# Reshaping a nanobody against a Pedobacter GIY-YIG protein

The starting design is a 124-residue nanobody modelled against a GIY-YIG domain-containing protein from Pedobacter.

Target sequence: MMSIKKNLPLRRPLWIKDIKMEEKLNITHENLISNEDFIEFLDKRMLGNIGEGPWKSLTICHGEECFEHYGVTTYQQIRRKFESVKNLAGVYAYFIKNQKTECIYIGVSKNLSERIYQHLLESCNAWGHPRYKEAFKNYRGEVDFYYLPLGDQSKDCDYLRSIVEKILQVKYKPILHSIKL

Starting nanobody: QVQLQESGGGLVQAGGSLRLSCAASGRTSSIKIVGWFRQAPGKEREFVAAIRWSDGDTYDADSVKGRFAISRDNAKNTVYLQMNSLKPEDTAVYYCAASTIDELSFFESEFDYWGQGTQVTVSS

In silico complex, binder last:
Amino acid sequence: MMSIKKNLPLRRPLWIKDIKMEEKLNITHENLISNEDFIEFLDKRMLGNIGEGPWKSLTICHGEECFEHYGVTTYQQIRRKFESVKNLAGVYAYFIKNQKTECIYIGVSKNLSERIYQHLLESCNAWGHPRYKEAFKNYRGEVDFYYLPLGDQSKDCDYLRSIVEKILQVKYKPILHSIKL
Amino acid sequence: QVQLQESGGGLVQAGGSLRLSCAASGRTSSIKIVGWFRQAPGKEREFVAAIRWSDGDTYDADSVKGRFAISRDNAKNTVYLQMNSLKPEDTAVYYCAASTIDELSFFESEFDYWGQGTQVTVSS
């Protein structure tokens, strides 16, 4: 992040670089921010491209093929496979396996492990909202799951995650976005 | 900053009906999903039904489908659970819950605000 006033020392120099993005924005008449400029700033500074750092990834097996894939016989055993992201709040994206241009779905959750399990159940037509079950059952077998831990489980972080979610939905145009409408 | 208050519980004979109410107060503009959960003695709390605030889209658990209906009154910031054809297995404490995330979910961890619960007892 570059200062726009190169020739003058700032009385409060470098405050922009000292600010956590989730805590505040400092907007002055000298740095007017359009909606497009704000979205671009967040995208470039915080999000990067899905599938690259700081994004993390898992391969998830959807549909009833998951039992053989994970070597288990019950949904509760499958649920335990996702302990690494238990109680982790963040933004997530599903992609068709090995196809970084084919985004299936983007969402947010206070507990990524439970949300993975929910979409897996939906993909098996086992449990969930009919609209989601109808949509996710078409994406069976291995899918790529990318996630970005973001904030804690508090409701105060919900707005940050929702803003990031919207930016990503505009950028990637998920195939299943309409089920959220 | 959101408070939820359930009402309408009580004792009813099997085959009867009750309507539960959940009145929301405080920063209600932040509410995106309202749901009902229930917990029978000795059992885990389970999802019953939910409604999305923006469009009134609803979802109900298979165990209550066709018998229970969730609805809302935007003017009163109130959500209702109409319970018909009640069975003894519907006996439980019913909890209203609200989420600030506009994502349909039936897991407790996604709900931020909870009421104190109201008892429903269905006698044979």

Numbering runs sequentially along each chain, without an antibody scheme. The nanobody sits mainly on its CDR3 loop. Its Leu104, Phe106 and Phe107 cover a helix and loop around target Gln118, Trp127 and His129, while its Glu103, Glu110 and Asp112 pair with target Arg115, Lys180 and Lys110. From CDR2, Asp57 and Tyr59 meet the target's His129 region.

All structures and binding outcomes here are computed, and none has been measured. Every replacement is in the nanobody, and each variant is built from and compared with the template, the best design so far.

## Leu104→Phe, Phe106→Pro and Phe107→Leu

Q: What happens when these CDR3 side chains change together?

A: The variant comes out behind in the prediction. Phe104 loses packing on target Tyr132, and Leu107 gives up target Tyr117 and Gln118. Pro106 keeps target Trp127 but loses Gln118 and Gly128. Thinner coverage of this patch may be responsible. The template stays.

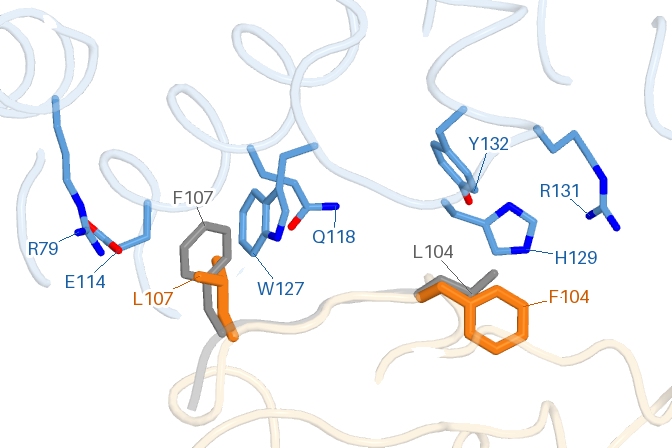
Phe107→Leu and Leu104→Phe near target Gln118, Trp127 and His129, with old side chains gray, new ones orange and target residues blue. The close-ups each come from a single predicted structure, whose polar contacts are dashed; the text follows the consensus of the predictions, so the two can differ.

## Thr100→Ser, Leu104→Phe and Phe107→Leu

Q: How do the same replacements at 104 and 107 fare alongside serine at 100?

A: This combination comes out ahead in the prediction. Ser100 keeps threonine's hydrogen bond to target Asp158 and adds one to Lys110. Phe104 still packs on target His129, and Leu107 lies against target Glu114, Tyr117 and Gln118. The contrast casts suspicion on the earlier proline, without isolating it. All three replacements enter the template.

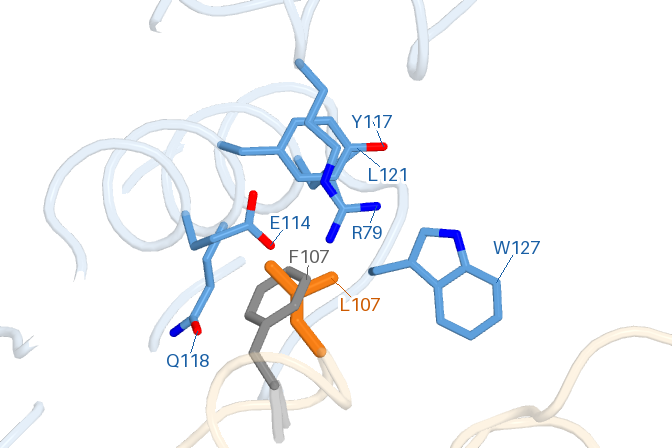
Phe107→Leu beside target Glu114, Tyr117 and Gln118.

## Thr58→Ser and Tyr59→Gly

Q: What do smaller residues do in CDR2?

A: They come out far behind, with no reliable predicted placement on the target. Thr58 only grazed target His129, but Tyr59 packed along the target's Gly128 to Pro130 and hydrogen-bonded to its backbone. Losing that ring is the likelier cause, and the template is kept.

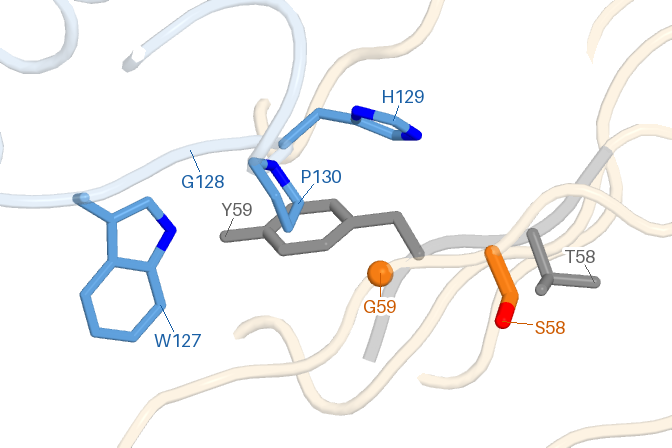
Tyr59→Gly and Thr58→Ser by target Gly128, His129 and Pro130.

## Arg27→Thr, Ser100→Glu and Phe106→Tyr

Q: How does a CDR1 replacement combine with these changes in CDR3?

A: The prediction puts the variant behind. Position 27 has no lasting contact either way. Glu100 loses serine's hydrogen bonds and brings a negative charge near target Asp158. Tyr106 keeps target Gln118 and Trp127 but loses Leu121, Glu122 and Gly128. Either repulsion or reduced packing could matter. Nothing is carried forward.

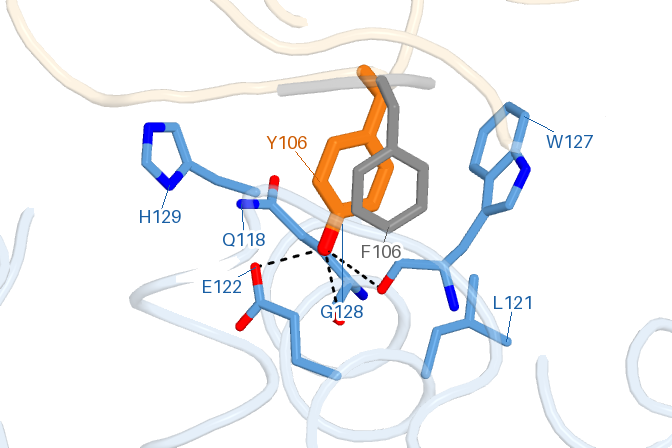
Phe106→Tyr near target Gln118, Leu121 and Trp127.

## Thr58→Ala

Q: What does alanine alone do at this CDR2 position?

A: It comes out ahead in the prediction and joins the template. Both side chains only brush target His129, and neighbouring Tyr59 loses its hydrogen bond to the target backbone, so the contacts do not explain the gain.

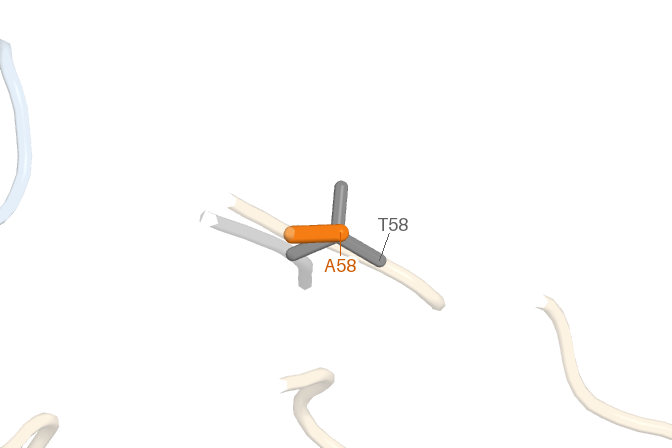
Thr58→Ala, with no target residue close enough to be drawn.

## Leu107→Phe

Q: What if CDR3 position 107 returns to phenylalanine?

A: The variant comes out about level in the prediction. The ring keeps leucine's packing on target Glu114 and Gln118 and also reaches Arg79 and Tyr117. Either hydrophobic side chain seems adequate here, and Leu107 stays.

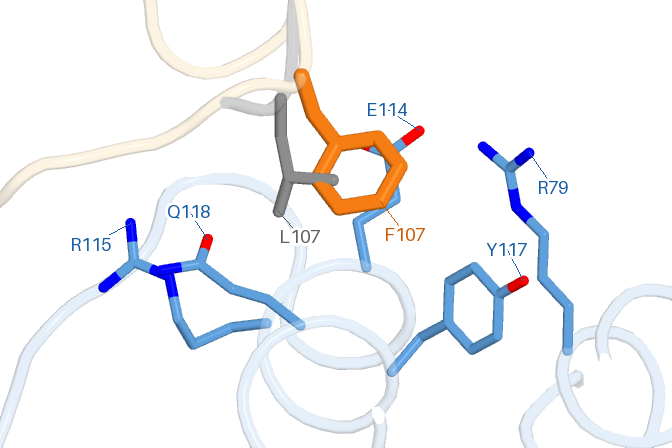
Leu107→Phe among target Arg79, Glu114, Tyr117 and Gln118.

## Glu103→Asp

Q: How does a shorter acid fare at 103 in CDR3?

A: Aspartate comes out behind in the prediction. Glu103 formed salt bridges with target Arg115 and Lys180 and a hydrogen bond with Tyr105. Asp103 loses these yet remains near the target's negative Glu165. It apparently lacks the necessary reach, and glutamate is retained.

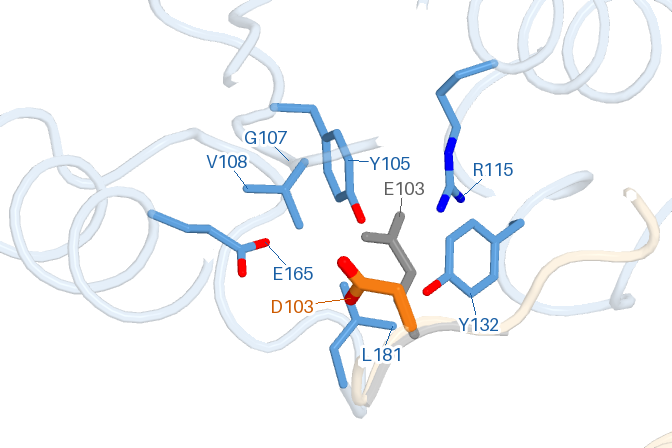
Glu103→Asp near target Tyr105, Arg115 and Glu165.

## Glu103→Ser

Q: And a small, neutral side chain at the same position?

A: Serine also lands behind in the prediction. It hydrogen-bonds to target Arg115 and Tyr132 and removes the like charge near Glu165, but cannot form salt bridges. Together with aspartate, this suggests that both length and charge count. Glu103 remains.

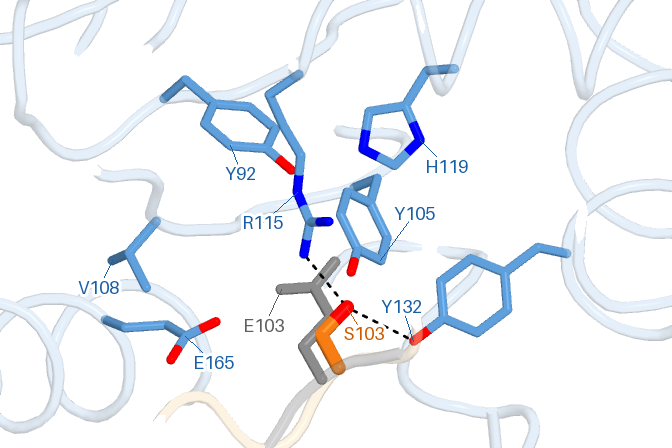
Glu103→Ser near target Arg115, Tyr132 and Glu165.

## Asp57→Asn, Ile101→Leu and Phe104→Tyr

Q: What comes of conservative replacements across CDR2 and CDR3?

A: Together they come out far behind in the prediction. Asn57 keeps the hydrogen bond to target His129 but loses the salt bridge to Arg131. Leu101 adds packing on target Lys110, while Tyr104 gains target Tyr132 and a hydrogen bond to Arg131. The lost charge pair is a plausible cause, though untested alone. The template stands.

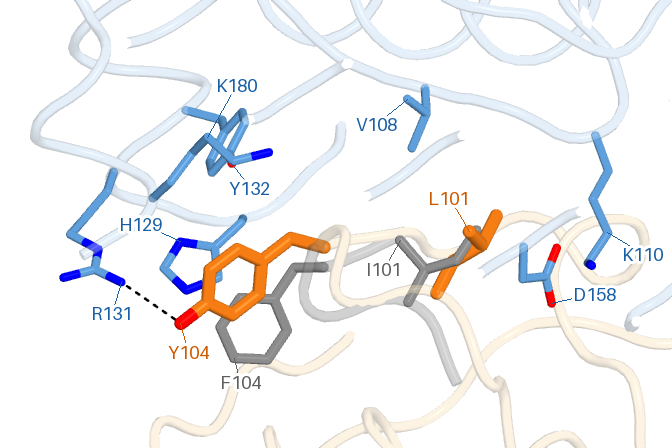
Phe104→Tyr and Ile101→Leu near target Lys110, Arg131 and Tyr132.

## Ser30→Pro and Phe106→Leu

Q: How does proline in CDR1 pair with leucine in CDR3?

A: The pair falls far behind in the prediction and is dropped. Position 30 hardly reaches target Tyr159 either way. Leu106 keeps target Trp127 and Gly128 but stops packing on Gln118 and Leu121, and a backbone hydrogen bond to target Gln118 shifts from binder position 104 to 106. Leucine may fill this site poorly, although proline could also strain CDR1.

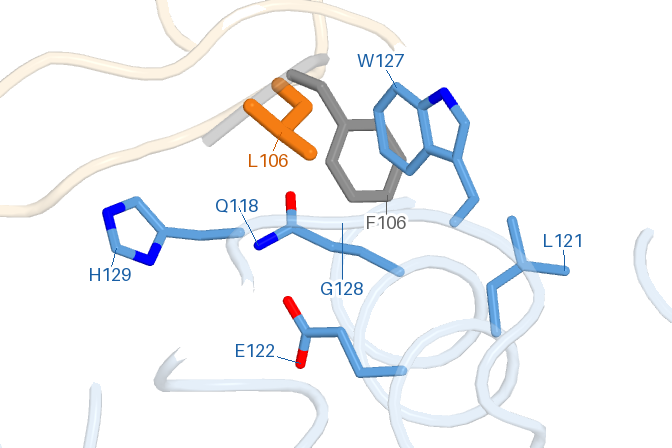
Phe106→Leu beside target Gln118, Leu121 and Trp127.

## Ser100→Ala and Ser109→Val

Q: What happens when these CDR3 serines become nonpolar?

A: The prediction is about even. Ala100 gives up the hydrogen bond to target Asp158, while Val109 packs on target Lys110 and Asn111, which serine only skimmed. The effects may cancel, or both may be small. The template keeps its serines.

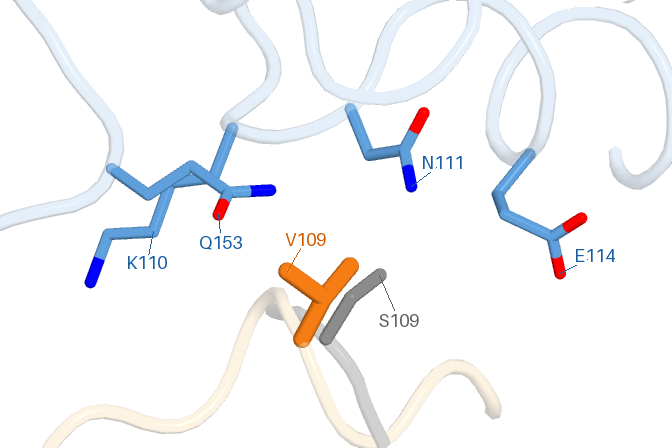
Ser109→Val beside target Lys110 and Asn111.

## Glu110→Ala and Asp112→Ser

Q: What follows from neutralizing these CDR3 acids?

A: The variant comes out behind in the prediction. Ala110 loses glutamate's salt bridge to target Arg115 and its hydrogen bonds to target Ser109 and Lys110. Ser112 trades a salt bridge with target Lys110 for a hydrogen bond. Poorer pairing with this basic surface probably contributes, and the template is unchanged.

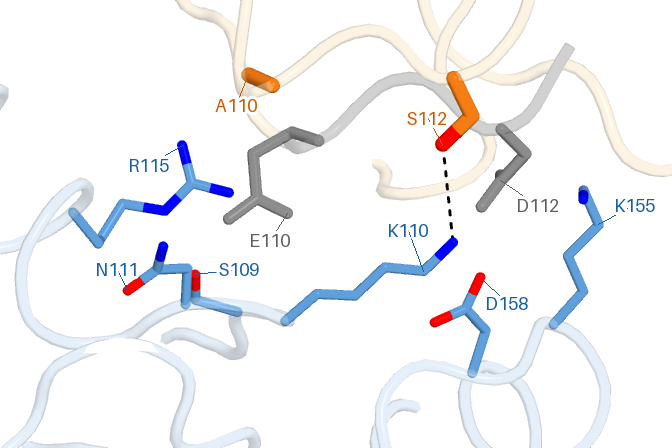
Asp112→Ser and Glu110→Ala near target Lys110, Arg115 and Lys155.

## Ser30→Gly, Phe106→Arg and Ser109→Gly

Q: How do glycines in CDR1 and CDR3 combine with arginine at 106?

A: They come out far behind, and the prediction finds no dependable arrangement of the complex. Arginine puts a charge where phenylalanine packed on target Leu121 and Trp127. The serines made little contact, but glycines may loosen their loops. None is adopted.

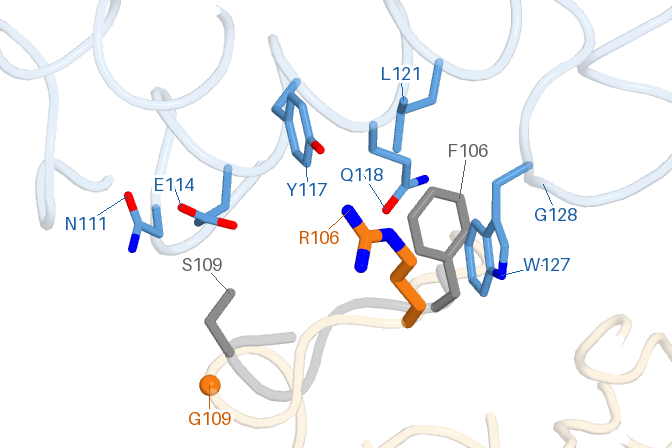
Phe106→Arg and Ser109→Gly near target Glu114, Leu121 and Trp127.

## Ser100→Asn, Glu103→Gly and Glu110→Ile

Q: What does this set of polar-residue replacements do to CDR3?

A: It ends up far behind in the prediction, which cannot place the nanobody with confidence. Ser100 hydrogen-bonded to target Asp158, and both glutamates paired with target Arg115. Removing those acids together is a likely cause. The template carries on.

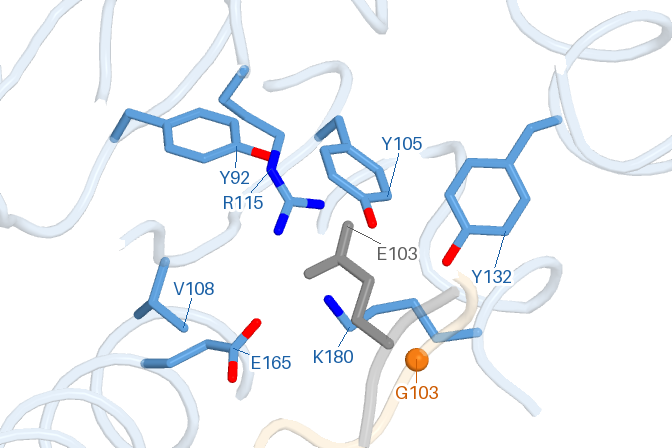
Glu103→Gly, with the variant laid onto the earlier design's pose, near target Tyr105, Arg115 and Lys180.

## Ser30→Tyr and Asp112→Trp

Q: How do large aromatics fare at these CDR1 and CDR3 positions?

A: They come out ahead in the prediction, and both enter the template. Tyr30 packs on target Lys155, which serine did not. Trp112 gives up aspartate's salt bridge with target Lys110 and its contact with Lys155, packing instead on Lys110 and Gln153. It also removes a negative charge near target Asp158. Rings can lie well along lysine side chains, which may explain the shared gain.

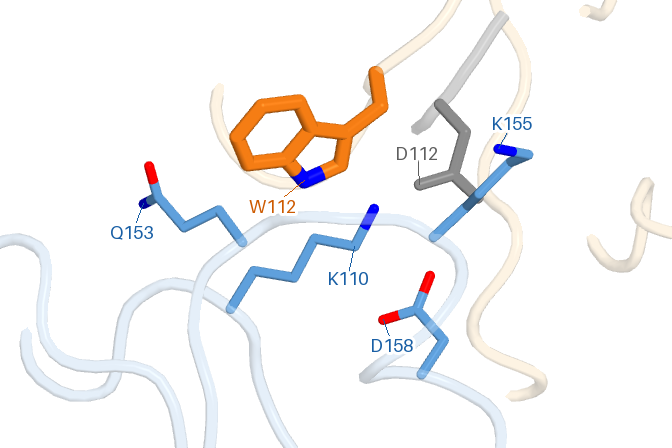
Asp112→Trp among target Lys110, Gln153, Lys155 and Asp158.

## Ser109→Gly

Q: What does glycine do by itself at 109 in CDR3?

A: It comes out far behind in the prediction, so serine stays. In this template, Ser109 packs against and hydrogen-bonds to target Glu114, whereas glycine holds no contact. Since valine was tolerated in an earlier variant, the cost may reflect lost packing and extra flexibility more than the missing hydroxyl.

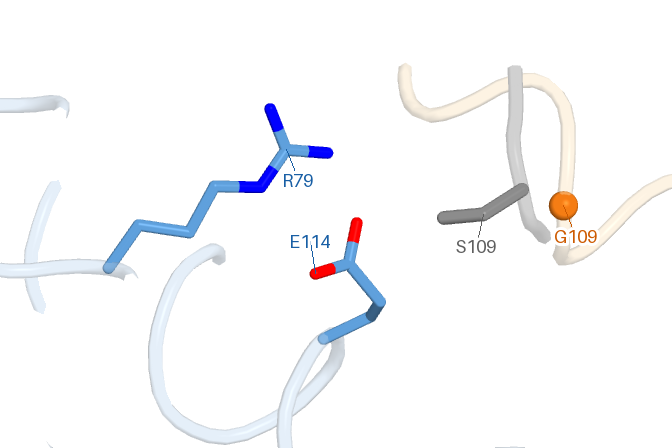
Ser109→Gly near target Arg79 and Glu114.

## What this target wants from a binder

The best design carries Ser30→Tyr, Thr58→Ala, Thr100→Ser, Leu104→Phe, Phe107→Leu and Asp112→Trp. It comes out far ahead of the start in the prediction, with a confidently modelled interface.

Final nanobody: QVQLQESGGGLVQAGGSLRLSCAASGRTSYIKIVGWFRQAPGKEREFVAAIRWSDGDAYDADSVKGRFAISRDNAKNTVYLQMNSLKPEDTAVYYCAASSIDEFSFLESEFWYWGQGTQVTVSS

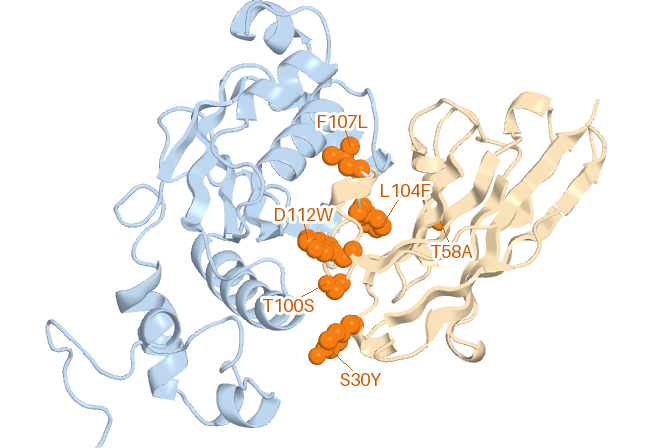
The final complex, with the target pale blue, the binder pale orange and side chains that differ from the start as orange spheres.

The predictions favor a hydrophobic CDR3 centre: Phe104 against target His129 and Tyr132, Phe106 across target Gln118, Leu121 and Trp127, and leucine or phenylalanine at 107. Around it, they favor acids that reach the target's basic residues: Glu103 by Arg115 and Lys180, Glu110 by Arg115, and Asp57 by Arg131.

At the edges, the preferred binder has Tyr59 on target His129, alanine at 58, a small neutral residue at 100, serine or perhaps valine at 109, and the Tyr30 and Trp112 pair against the target's lysines.

The clearest things to avoid, each tested alone, are a shortened or neutral side chain at 103 and glycine at 109. Variants that replace Phe106, strip Tyr59, neutralize Asp57 or Glu110, or put an acid at 100 also trail in the predictions, though always alongside other replacements.